# A helical minibinder against a Bacteroidota thioredoxin family protein

The binder covered a loop-rich surface of a thioredoxin family protein from Bacteroidota, where aromatic side chains and a cysteine-bearing loop lay among polar and charged residues. The binder itself was a two-helix protein of 67 residues.

Target sequence: MLKFILPLFVLLCTLNNSLQAQSWSTDFEAAKAQASEEKKAILLVFQGSDWCVPCIKLHKEVWETPDFEQFSKAHLVPVKVDFPQRKKNALSTEQIAHNESLAENYNPQGVFPFVVITNASGKVLGETGYKNINVTAYLDHLNSFIQ

Starting binder: QRLYRRFMLRAILQQLRYYVEEMKKLKKLKKEGNKEEEEKARRELRQMRRMLREMLEQYLYYLRRQQ

Modelled complex:
Amino acid sequence: MLKFILPLFVLLCTLNNSLQAQSWSTDFEAAKAQASEEKKAILLVFQGSDWCVPCIKLHKEVWETPDFEQFSKAHLVPVKVDFPQRKKNALSTEQIAHNESLAENYNPQGVFPFVVITNASGKVLGETGYKNINVTAYLDHLNSFIQ
Amino acid sequence: QRLYRRFMLRAILQQLRYYVEEMKKLKKLKKEGNKEEEEKARRELRQMRRMLREMLEQYLYYLRRQQ
């Protein structure tokens, strides 16, 4: 009885793990390696997750959608570059330094939200921000930088 | 931390511009009489004011520590 339940449970757990949704990276060097291997572009999103209302809107209207998930799995390695202000959301010193270095290179004007698409080597292909348009139109806009 | 301070004032000013645009949107929604959209805009404006206040307080706190 128990010996048949345990193998089935392990099999179900492994299947569930293989079906996990795509997660956002916080490491640009790892993202470049992945983008090179998978022949994808990199999406850099500069945001203030606990203070920037248009960043929060962009997240809900685009990044959380199934349409974006499908588009991103096919074309992108997504990287979040966050600058939270609340103490409870503080990033490690190392992550802060990483995000600041990215901002110096890719967001020198300090625009929030700021969206950058690069190739696998980190060369900029396009830049954009929040747009009050439907998700299909927003993804077409992103795709225009890749094609 | 040095880059954080450099961005903070610019970020505050940018969020203030977004706040002004949302106020204009609320004024338009009031004229249109759509009560549901008007209330949604009011909730967003309240959220923006809370976030702006916190940003300003934190920025002023950091300015005091520089002296």

The structures and binding effects described here came from prediction, and none was measured. Each round made replacements in the binder and compared the result with the reference, the best design up to that point.

## Round 1: Gln14→Ser

Gln14, in the binder's first helix, packed against target Val111 and hydrogen-bonded to the backbone of target Phe112. After Gln14→Ser, the binder showed a predicted gain in affinity over the starting design and became the reference.

Serine kept the hydrogen bond but left Val111. Binder Ala11 now touched target Phe112 and binder Gln15 bonded to its backbone, although binder Leu3 and Arg10 each lost an interaction. The smaller side chain probably let the helix settle closer to this loop.

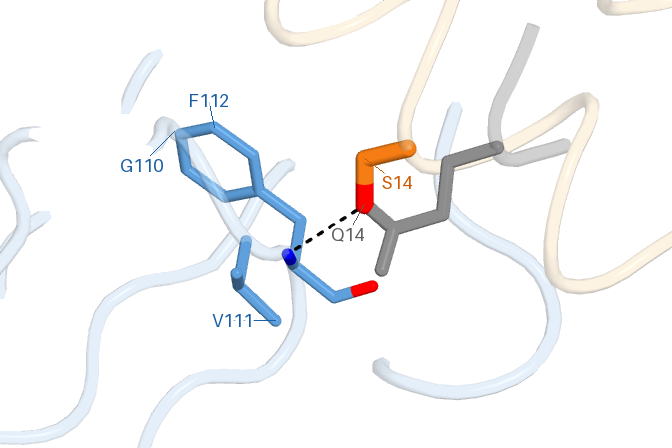
Gln14→Ser beside target Gly110, Val111 and Phe112, with the old side chain gray, the new one orange and target residues blue. In every panel, a dashed line is a polar contact in that particular model; the text follows the consensus of the predictions, so the two can differ.

## Round 2: Ala11→Gly + Glu44→Tyr

Binder Ala11 rested on target Trp51 and Phe112. Glu44, in the second helix, lay against target Val53 and formed a salt bridge with target Lys57. The variant was predicted to be a worse binder than the reference and was dropped.

No reliable bound structure emerged. Losing either alanine's methyl group or the acidic charge could have been responsible.

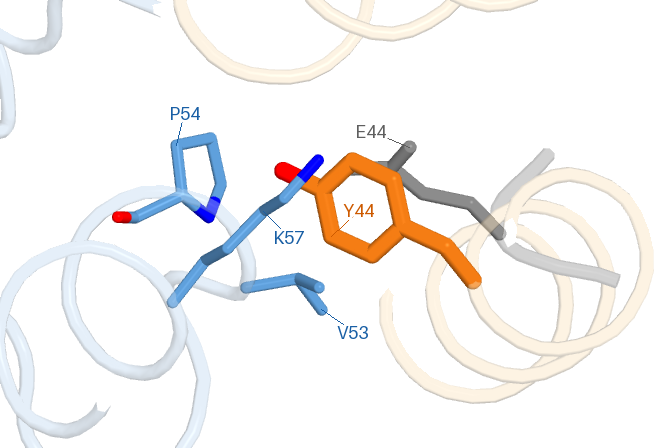
Glu44→Tyr near target Val53, Pro54 and Lys57.

## Round 3: Tyr4→Trp + Glu44→Asp

Binder Tyr4 only grazed target Gln85, while Glu44 met target Val53 and Lys57. Adding Tyr4→Trp + Glu44→Asp was expected to leave binding about the same, so the reference stayed.

Tryptophan merely brushed target Trp51 and Gln85. Aspartate left Val53 but kept the salt bridge, suggesting that a shorter acid could still serve Lys57.

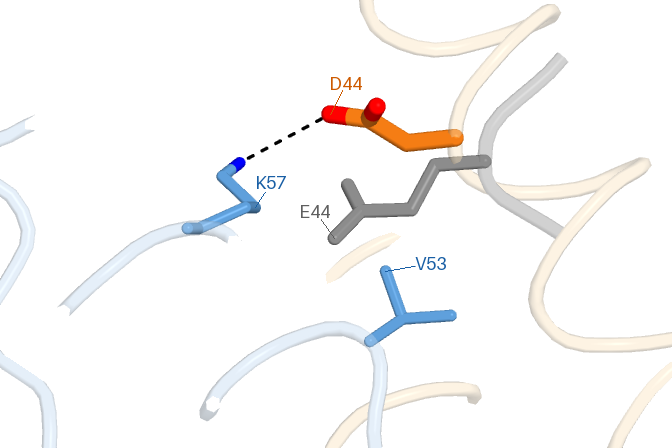
Glu44→Asp near target Val53 and Lys57.

## Round 4: Ser14→Arg + Tyr18→Glu

Binder Ser14 bonded to the backbone of target Phe112, and Tyr18 lay on target Pro54. With both replaced, the binder showed a large predicted loss in affinity and was discarded.

Its position on the target became uncertain. Arginine may have crowded the loop, and glutamate offered no ring to pack against the proline.

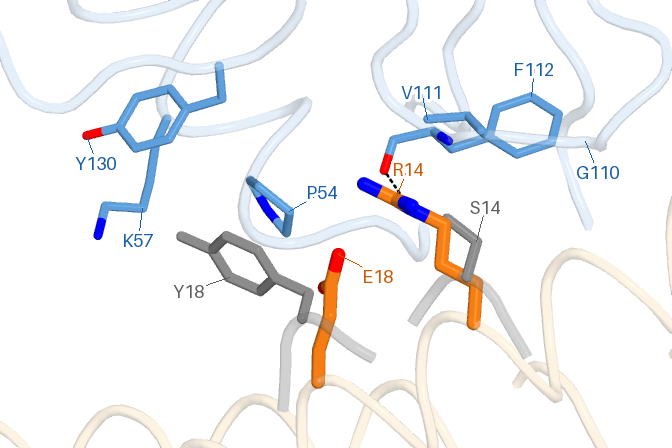
Ser14→Arg + Tyr18→Glu with target Pro54, Lys57, Val111, Phe112 and Tyr130.

## Round 5: Met55→Leu

Met55, in the binder's second helix, packed on target Trp51. The Met55→Leu variant was a better binder in the prediction and became the reference.

Leucine touched both Trp51 and target Gln85. Binder Tyr4 also gained a hydrogen bond to Gln85, and binder Met51 reached target Ile56. A branched, less flexible hydrophobic side chain may have seated the helix better against the tryptophan.

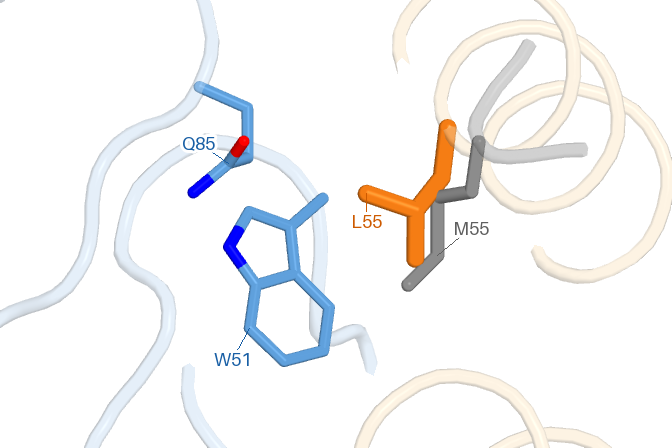
Met55→Leu beside target Trp51 and Gln85.

## Round 6: Tyr4→Phe + Gln15→Leu

Binder Tyr4 hydrogen-bonded to target Gln85. Gln15 packed on target Trp51 and Cys52 and bonded to the Phe112 backbone. Replacing both was expected to make binding much weaker, and the reference was kept.

The model gave no dependable complex. Neither new side chain could form hydrogen bonds, a plausible cost that could not be assigned to one position.

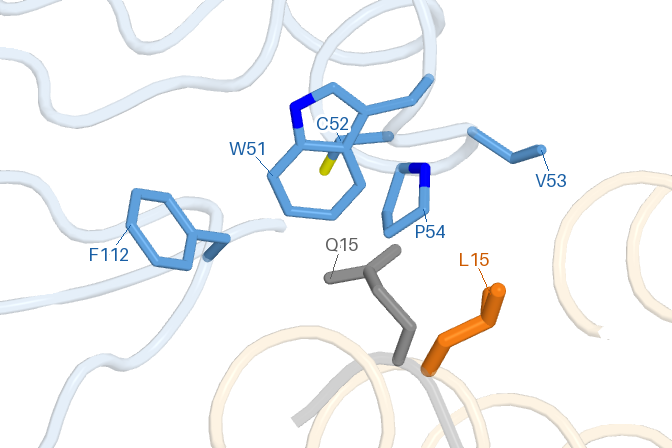
Gln15→Leu among target Trp51, Cys52, Val53, Pro54 and Phe112.

## Round 7: Glu22→Phe

Binder Glu22 had no persistent contact with the target in the reference. After Glu22→Phe, predicted affinity was roughly level, and the replacement was not carried forward.

Phenylalanine found no steady partner either, which probably explained why so large a change in chemistry mattered so little.

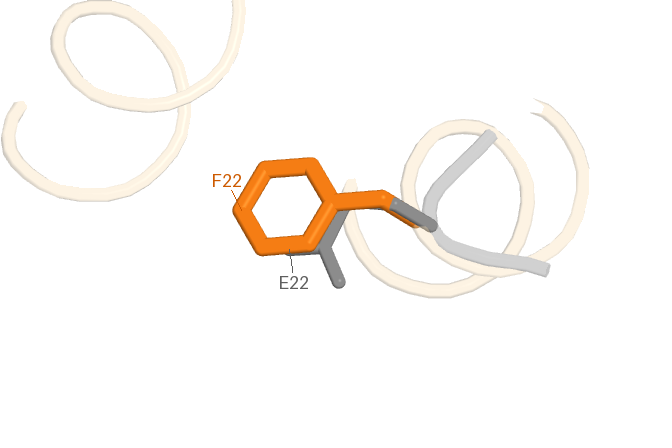
Glu22→Phe, with no target residue close enough to be drawn.

## Round 8: Leu3→Lys + Phe7→Gln + Met8→Ala + Glu54→Asp

Binder Phe7 sat among target Phe83, Ala103, Gly110 and Phe112. Leu3 skimmed target Glu104, Met8 packed on target Gln85, and Glu54 formed a salt bridge with target Arg86. This variant was predicted to be a far worse binder and was rejected.

Lys3 packed on target Glu100 and Gln7 hydrogen-bonded to it, while Ala8 and Asp54 hardly reached their old partners. Binder Tyr4 and Arg10 lost their hydrogen bonds too. Vacating the hydrophobic pocket and losing the salt bridge were both likely costs.

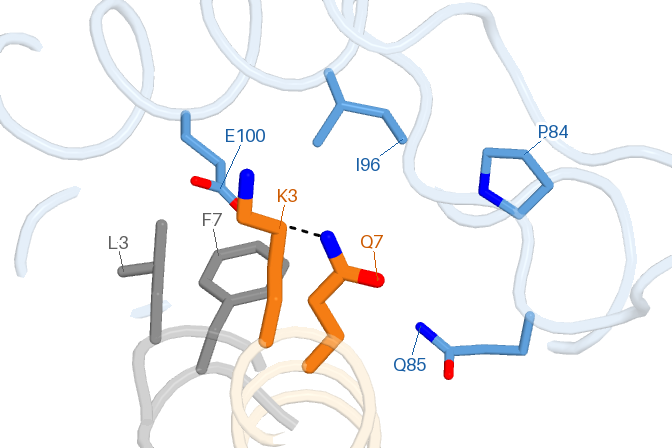
Phe7→Gln + Leu3→Lys near target Pro84, Gln85, Ile96 and Glu100, with the old binder laid onto the new pose.

## Round 9: Phe7→Met + Tyr18→His

Binder Phe7 occupied the pocket lined by target Phe83 and Phe112, and Tyr18 rested on target Pro54. Adding Phe7→Met + Tyr18→His was expected to tighten binding, and the variant became the reference.

Methionine touched only Phe83. Histidine stayed on Pro54 and added a hydrogen bond to the Phe112 backbone. That bond may have outweighed the reduced packing, though neither replacement was tested alone.

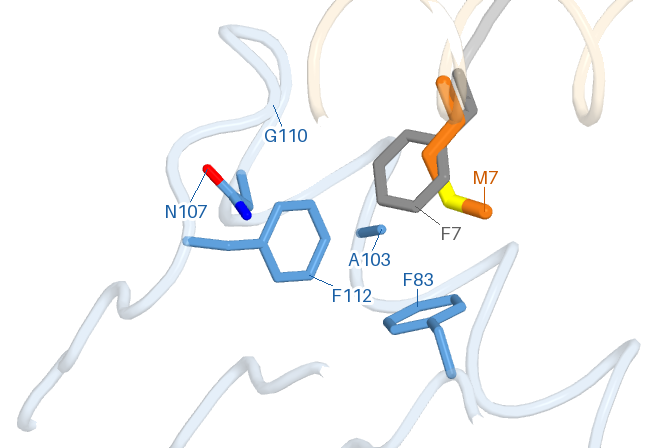
Phe7→Met with target Phe83, Ala103, Asn107, Gly110 and Phe112.

## Round 10: Tyr4→Trp + Arg10→Lys + Glu44→Asp + Gln58→Lys

Binder Tyr4 bonded to target Gln85, which Gln58 only just reached. Arg10 bonded to the backbone of target Pro108 and lay on target Gln109, while Glu44 paired with target Lys57. The combination brought a predicted gain in affinity and became the reference.

Trp4 now packed on target Trp51, Phe83, Gln85, Glu100 and Phe112, as binder Met7 left Phe83 and Met8 drew away from Gln85. Lys10 added target Gly110 to arginine's contacts, Asp44 kept the salt bridge, and Lys58 bonded to the Gln85 backbone. Tryptophan had made little contact in round 3, so the intervening Phe7→Met may have opened room for it. The gain still belonged to the set as a whole.

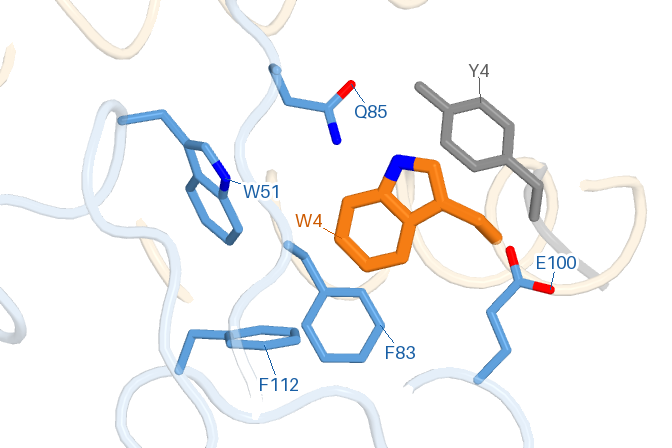
Tyr4→Trp among target Trp51, Phe83, Gln85, Glu100 and Phe112.

## Round 11: Met48→Thr + Met51→Tyr

Binder Met48 covered target Val53 and Pro54, and Met51 touched target Asp50, Trp51 and Ile56. The variant was modelled as a worse binder than the reference and was set aside.

Threonine scarcely reached Val53, tyrosine traded Ile56 for Val53, and binder Trp4 lost target Phe112. The short, polar threonine may have left a hydrophobic patch poorly covered.

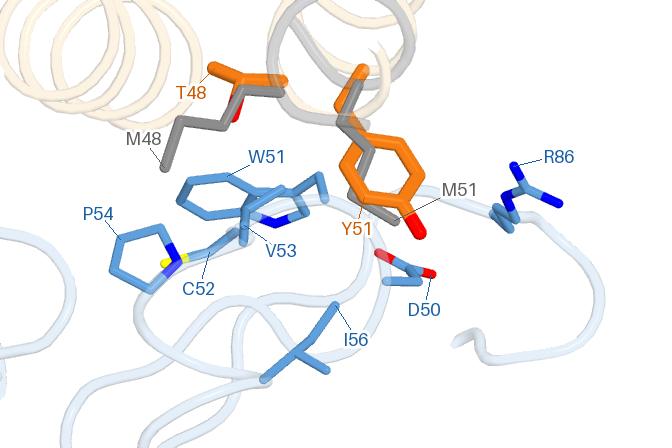
Met51→Tyr + Met48→Thr near target Asp50, Trp51, Val53, Pro54 and Ile56.

## Round 12: Ala11→Gly + Glu54→Lys

Binder Ala11 packed on target Trp51 and Phe112, and Glu54 paired with target Arg86. Adding these replacements was expected to weaken binding, so neither was kept.

Glycine made only glancing contact, lysine had no stable partner, and binder Trp4 lost target Gln85 and Phe112. The missing methyl probably loosened the packing, while a positive charge could not pair with arginine.

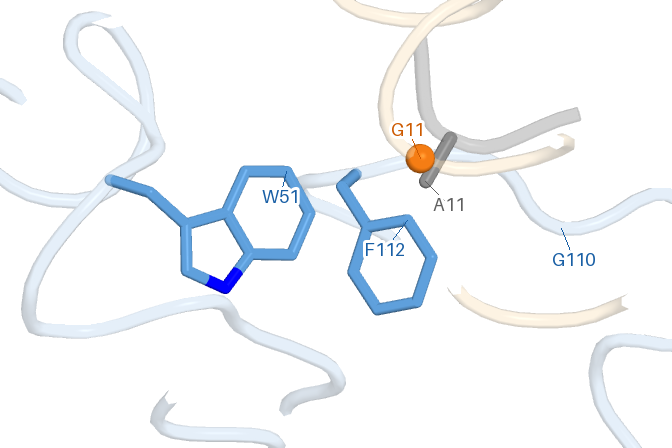
Ala11→Gly beside target Trp51, Gly110 and Phe112.

## Round 13: Gln47→Leu

Binder Gln47 lay against target Val53. After Gln47→Leu, predicted affinity was about equal to that of the reference, which stayed in place.

Leucine made the same contact and found no others, so its greater hydrophobicity apparently added little here.

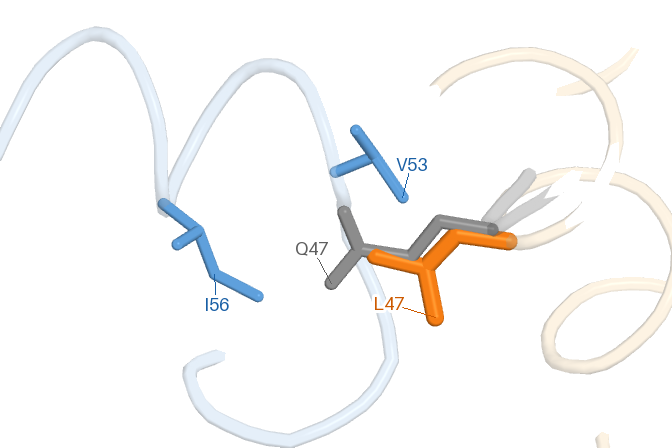
Gln47→Leu near target Val53 and Ile56.

## Round 14: Ser14→Lys + Glu54→Tyr

Binder Ser14 held the backbone of target Phe112, and Glu54 held target Arg86. The variant was a far worse binder by prediction and was discarded.

It could not be placed on the target with confidence. A long side chain at position 14 may again have been too bulky, and tyrosine could not form the salt bridge.

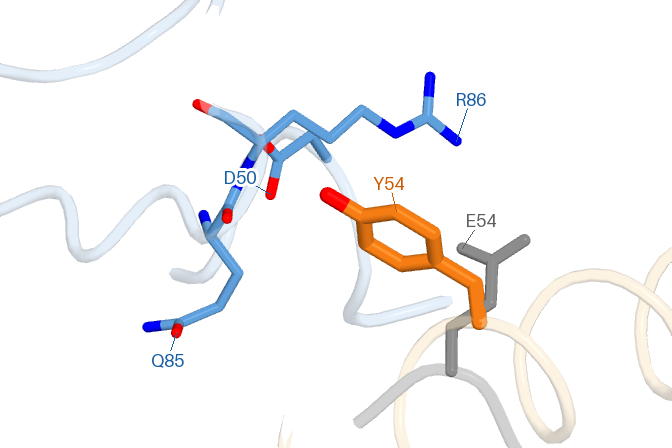
Glu54→Tyr near target Asp50, Gln85 and Arg86.

## Round 15: Leu3→His + Met8→Tyr + Ser14→Tyr + Gln47→Trp

Binder Leu3 packed on target Glu100 and Glu104, and Met8 grazed target Gln85. Ser14 bonded to target Phe112, and Gln47 touched target Val53. Together the replacements were expected to weaken binding greatly, and none was retained.

No trustworthy binding geometry resulted. Any of the new rings might have crowded the interface, although tyrosine at 14 fitted the earlier pattern.

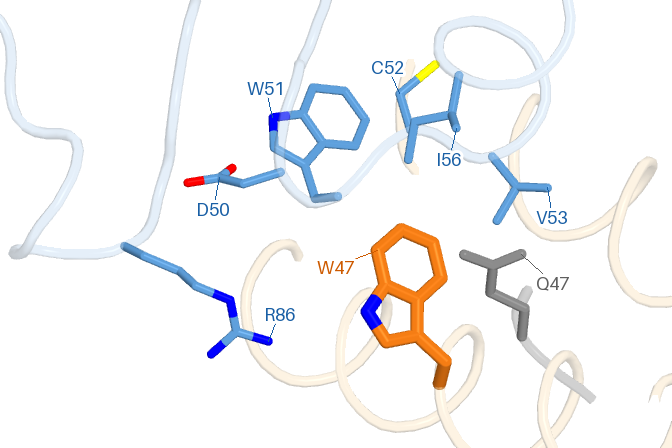
Gln47→Trp near target Asp50, Trp51, Val53 and Ile56.

## Round 16: Leu3→Gly + Lys10→Arg + Gln15→Phe + Glu54→Lys

Binder Leu3 met target Glu100 and Glu104, and Lys10 ran along target Pro108 to Gly110. Gln15 linked target Trp51, Cys52 and Phe112, and Glu54 paired with target Arg86. The binder showed a steep predicted loss in affinity, leaving the reference unchanged.

The modelled complex was unreliable. Arginine had worked at position 10 before, so suspicion fell more on the removed leucine, the lost glutamine hydrogen bond and the reversed charge.

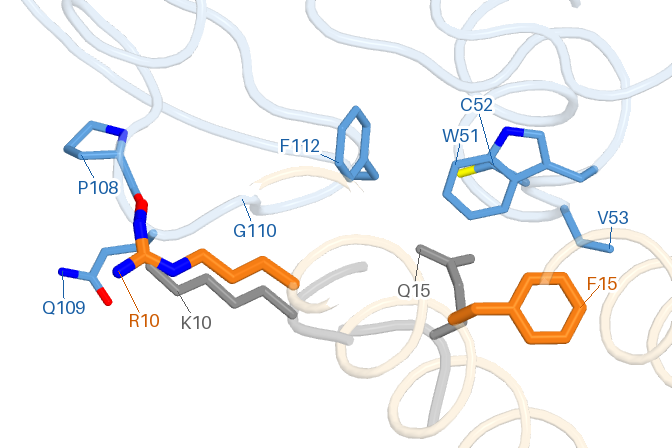
Lys10→Arg + Gln15→Phe with target Trp51, Cys52, Pro108, Gln109 and Phe112.

## Round 17: Ala11→Ser + Lys58→Tyr

Binder Ala11 sat against target Trp51 and Phe112, while Lys58 packed on target Gln85 and bonded to its backbone. This variant was predicted to be a much worse binder and was dropped.

No convincing arrangement was found. A hydroxyl may have fitted poorly between the aromatic rings, or tyrosine may have disrupted the hold on Gln85.

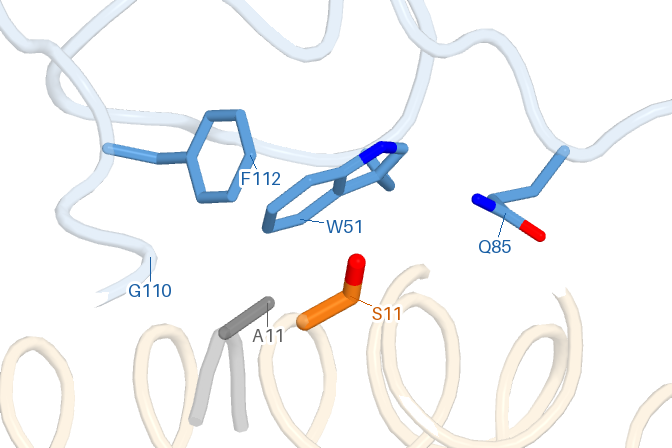
Ala11→Ser with target Trp51, Gln85, Gly110 and Phe112.

## Round 18: Glu22→Phe + Met51→Tyr

Binder Glu22 still lacked a steady partner, and Met51 touched target Asp50, Trp51 and Ile56. Adding Glu22→Phe + Met51→Tyr was expected to make binding tighter, and the variant became the reference.

Phe22 now packed on target Pro54, Lys57 and Tyr130, and Tyr51 on target Asp50, Trp51 and Val53. Binder Lys25 reached target Asn132, while binder Leu3, Trp4 and Lys58 gave up some packing. The rings may have helped jointly, or depended on earlier replacements, since Phe22 alone had been neutral in round 7. The result also pointed to Met48→Thr as the likelier liability in round 11.

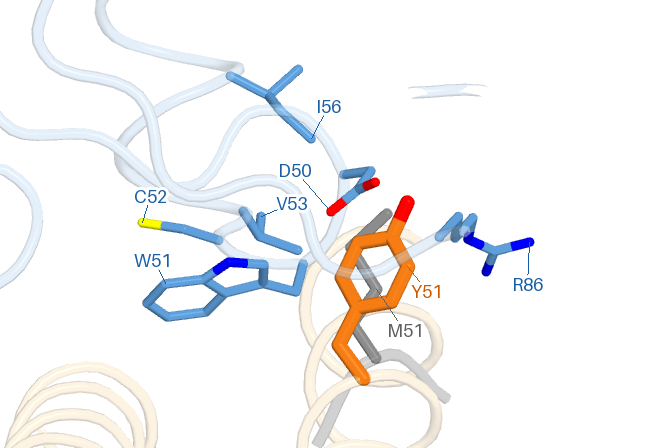
Met51→Tyr near target Asp50, Trp51, Val53 and Ile56.

## The resulting design

The round 18 variant was the best overall, with a confidently modelled interface and far better predicted binding than the starting design.

Final binder: QRLWRRMMLKAILSQLRHYVEFMKKLKKLKKEGNKEEEEKARRDLRQMRRYLRELLEKYLYYLRRQQ

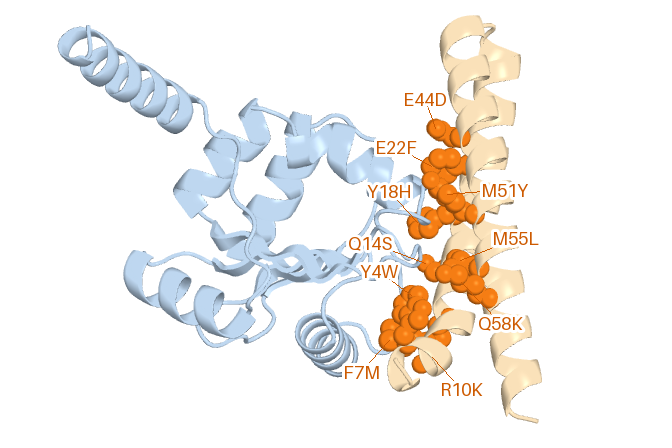
The final complex, with the target pale blue, the binder pale orange and side chains that differ from the start as orange spheres.

## What this target wanted from a binder

The predictions favored a first helix lying close against target Trp51 and Phe112. That meant small residues at binder positions 11 (alanine) and 14 (serine), with Ser14, Gln15 and His18 hydrogen-bonding to the Phe112 backbone. Trp4 and Met7 supplied hydrophobic packing around target Phe83 and Phe112, and Phe22 extended coverage to target Pro54 and Tyr130.

On the second helix, they favored hydrophobic or aromatic side chains (Met48, Tyr51 and Leu55) over target Trp51, Val53 and Pro54. Acids at binder positions 44 and 54 paired with target Lys57 and Arg86, while binder Lys10 and Lys58 bonded to loop backbone on the target.

The predictions disfavored bulk at binder position 14, glycine or serine at 11, nonpolar residues at 15, short polar residues at 7 or 48, and loss of either salt bridge. These warnings all came from combined replacements, so they were less certain than the isolated predicted gains from Gln14→Ser and Met55→Leu.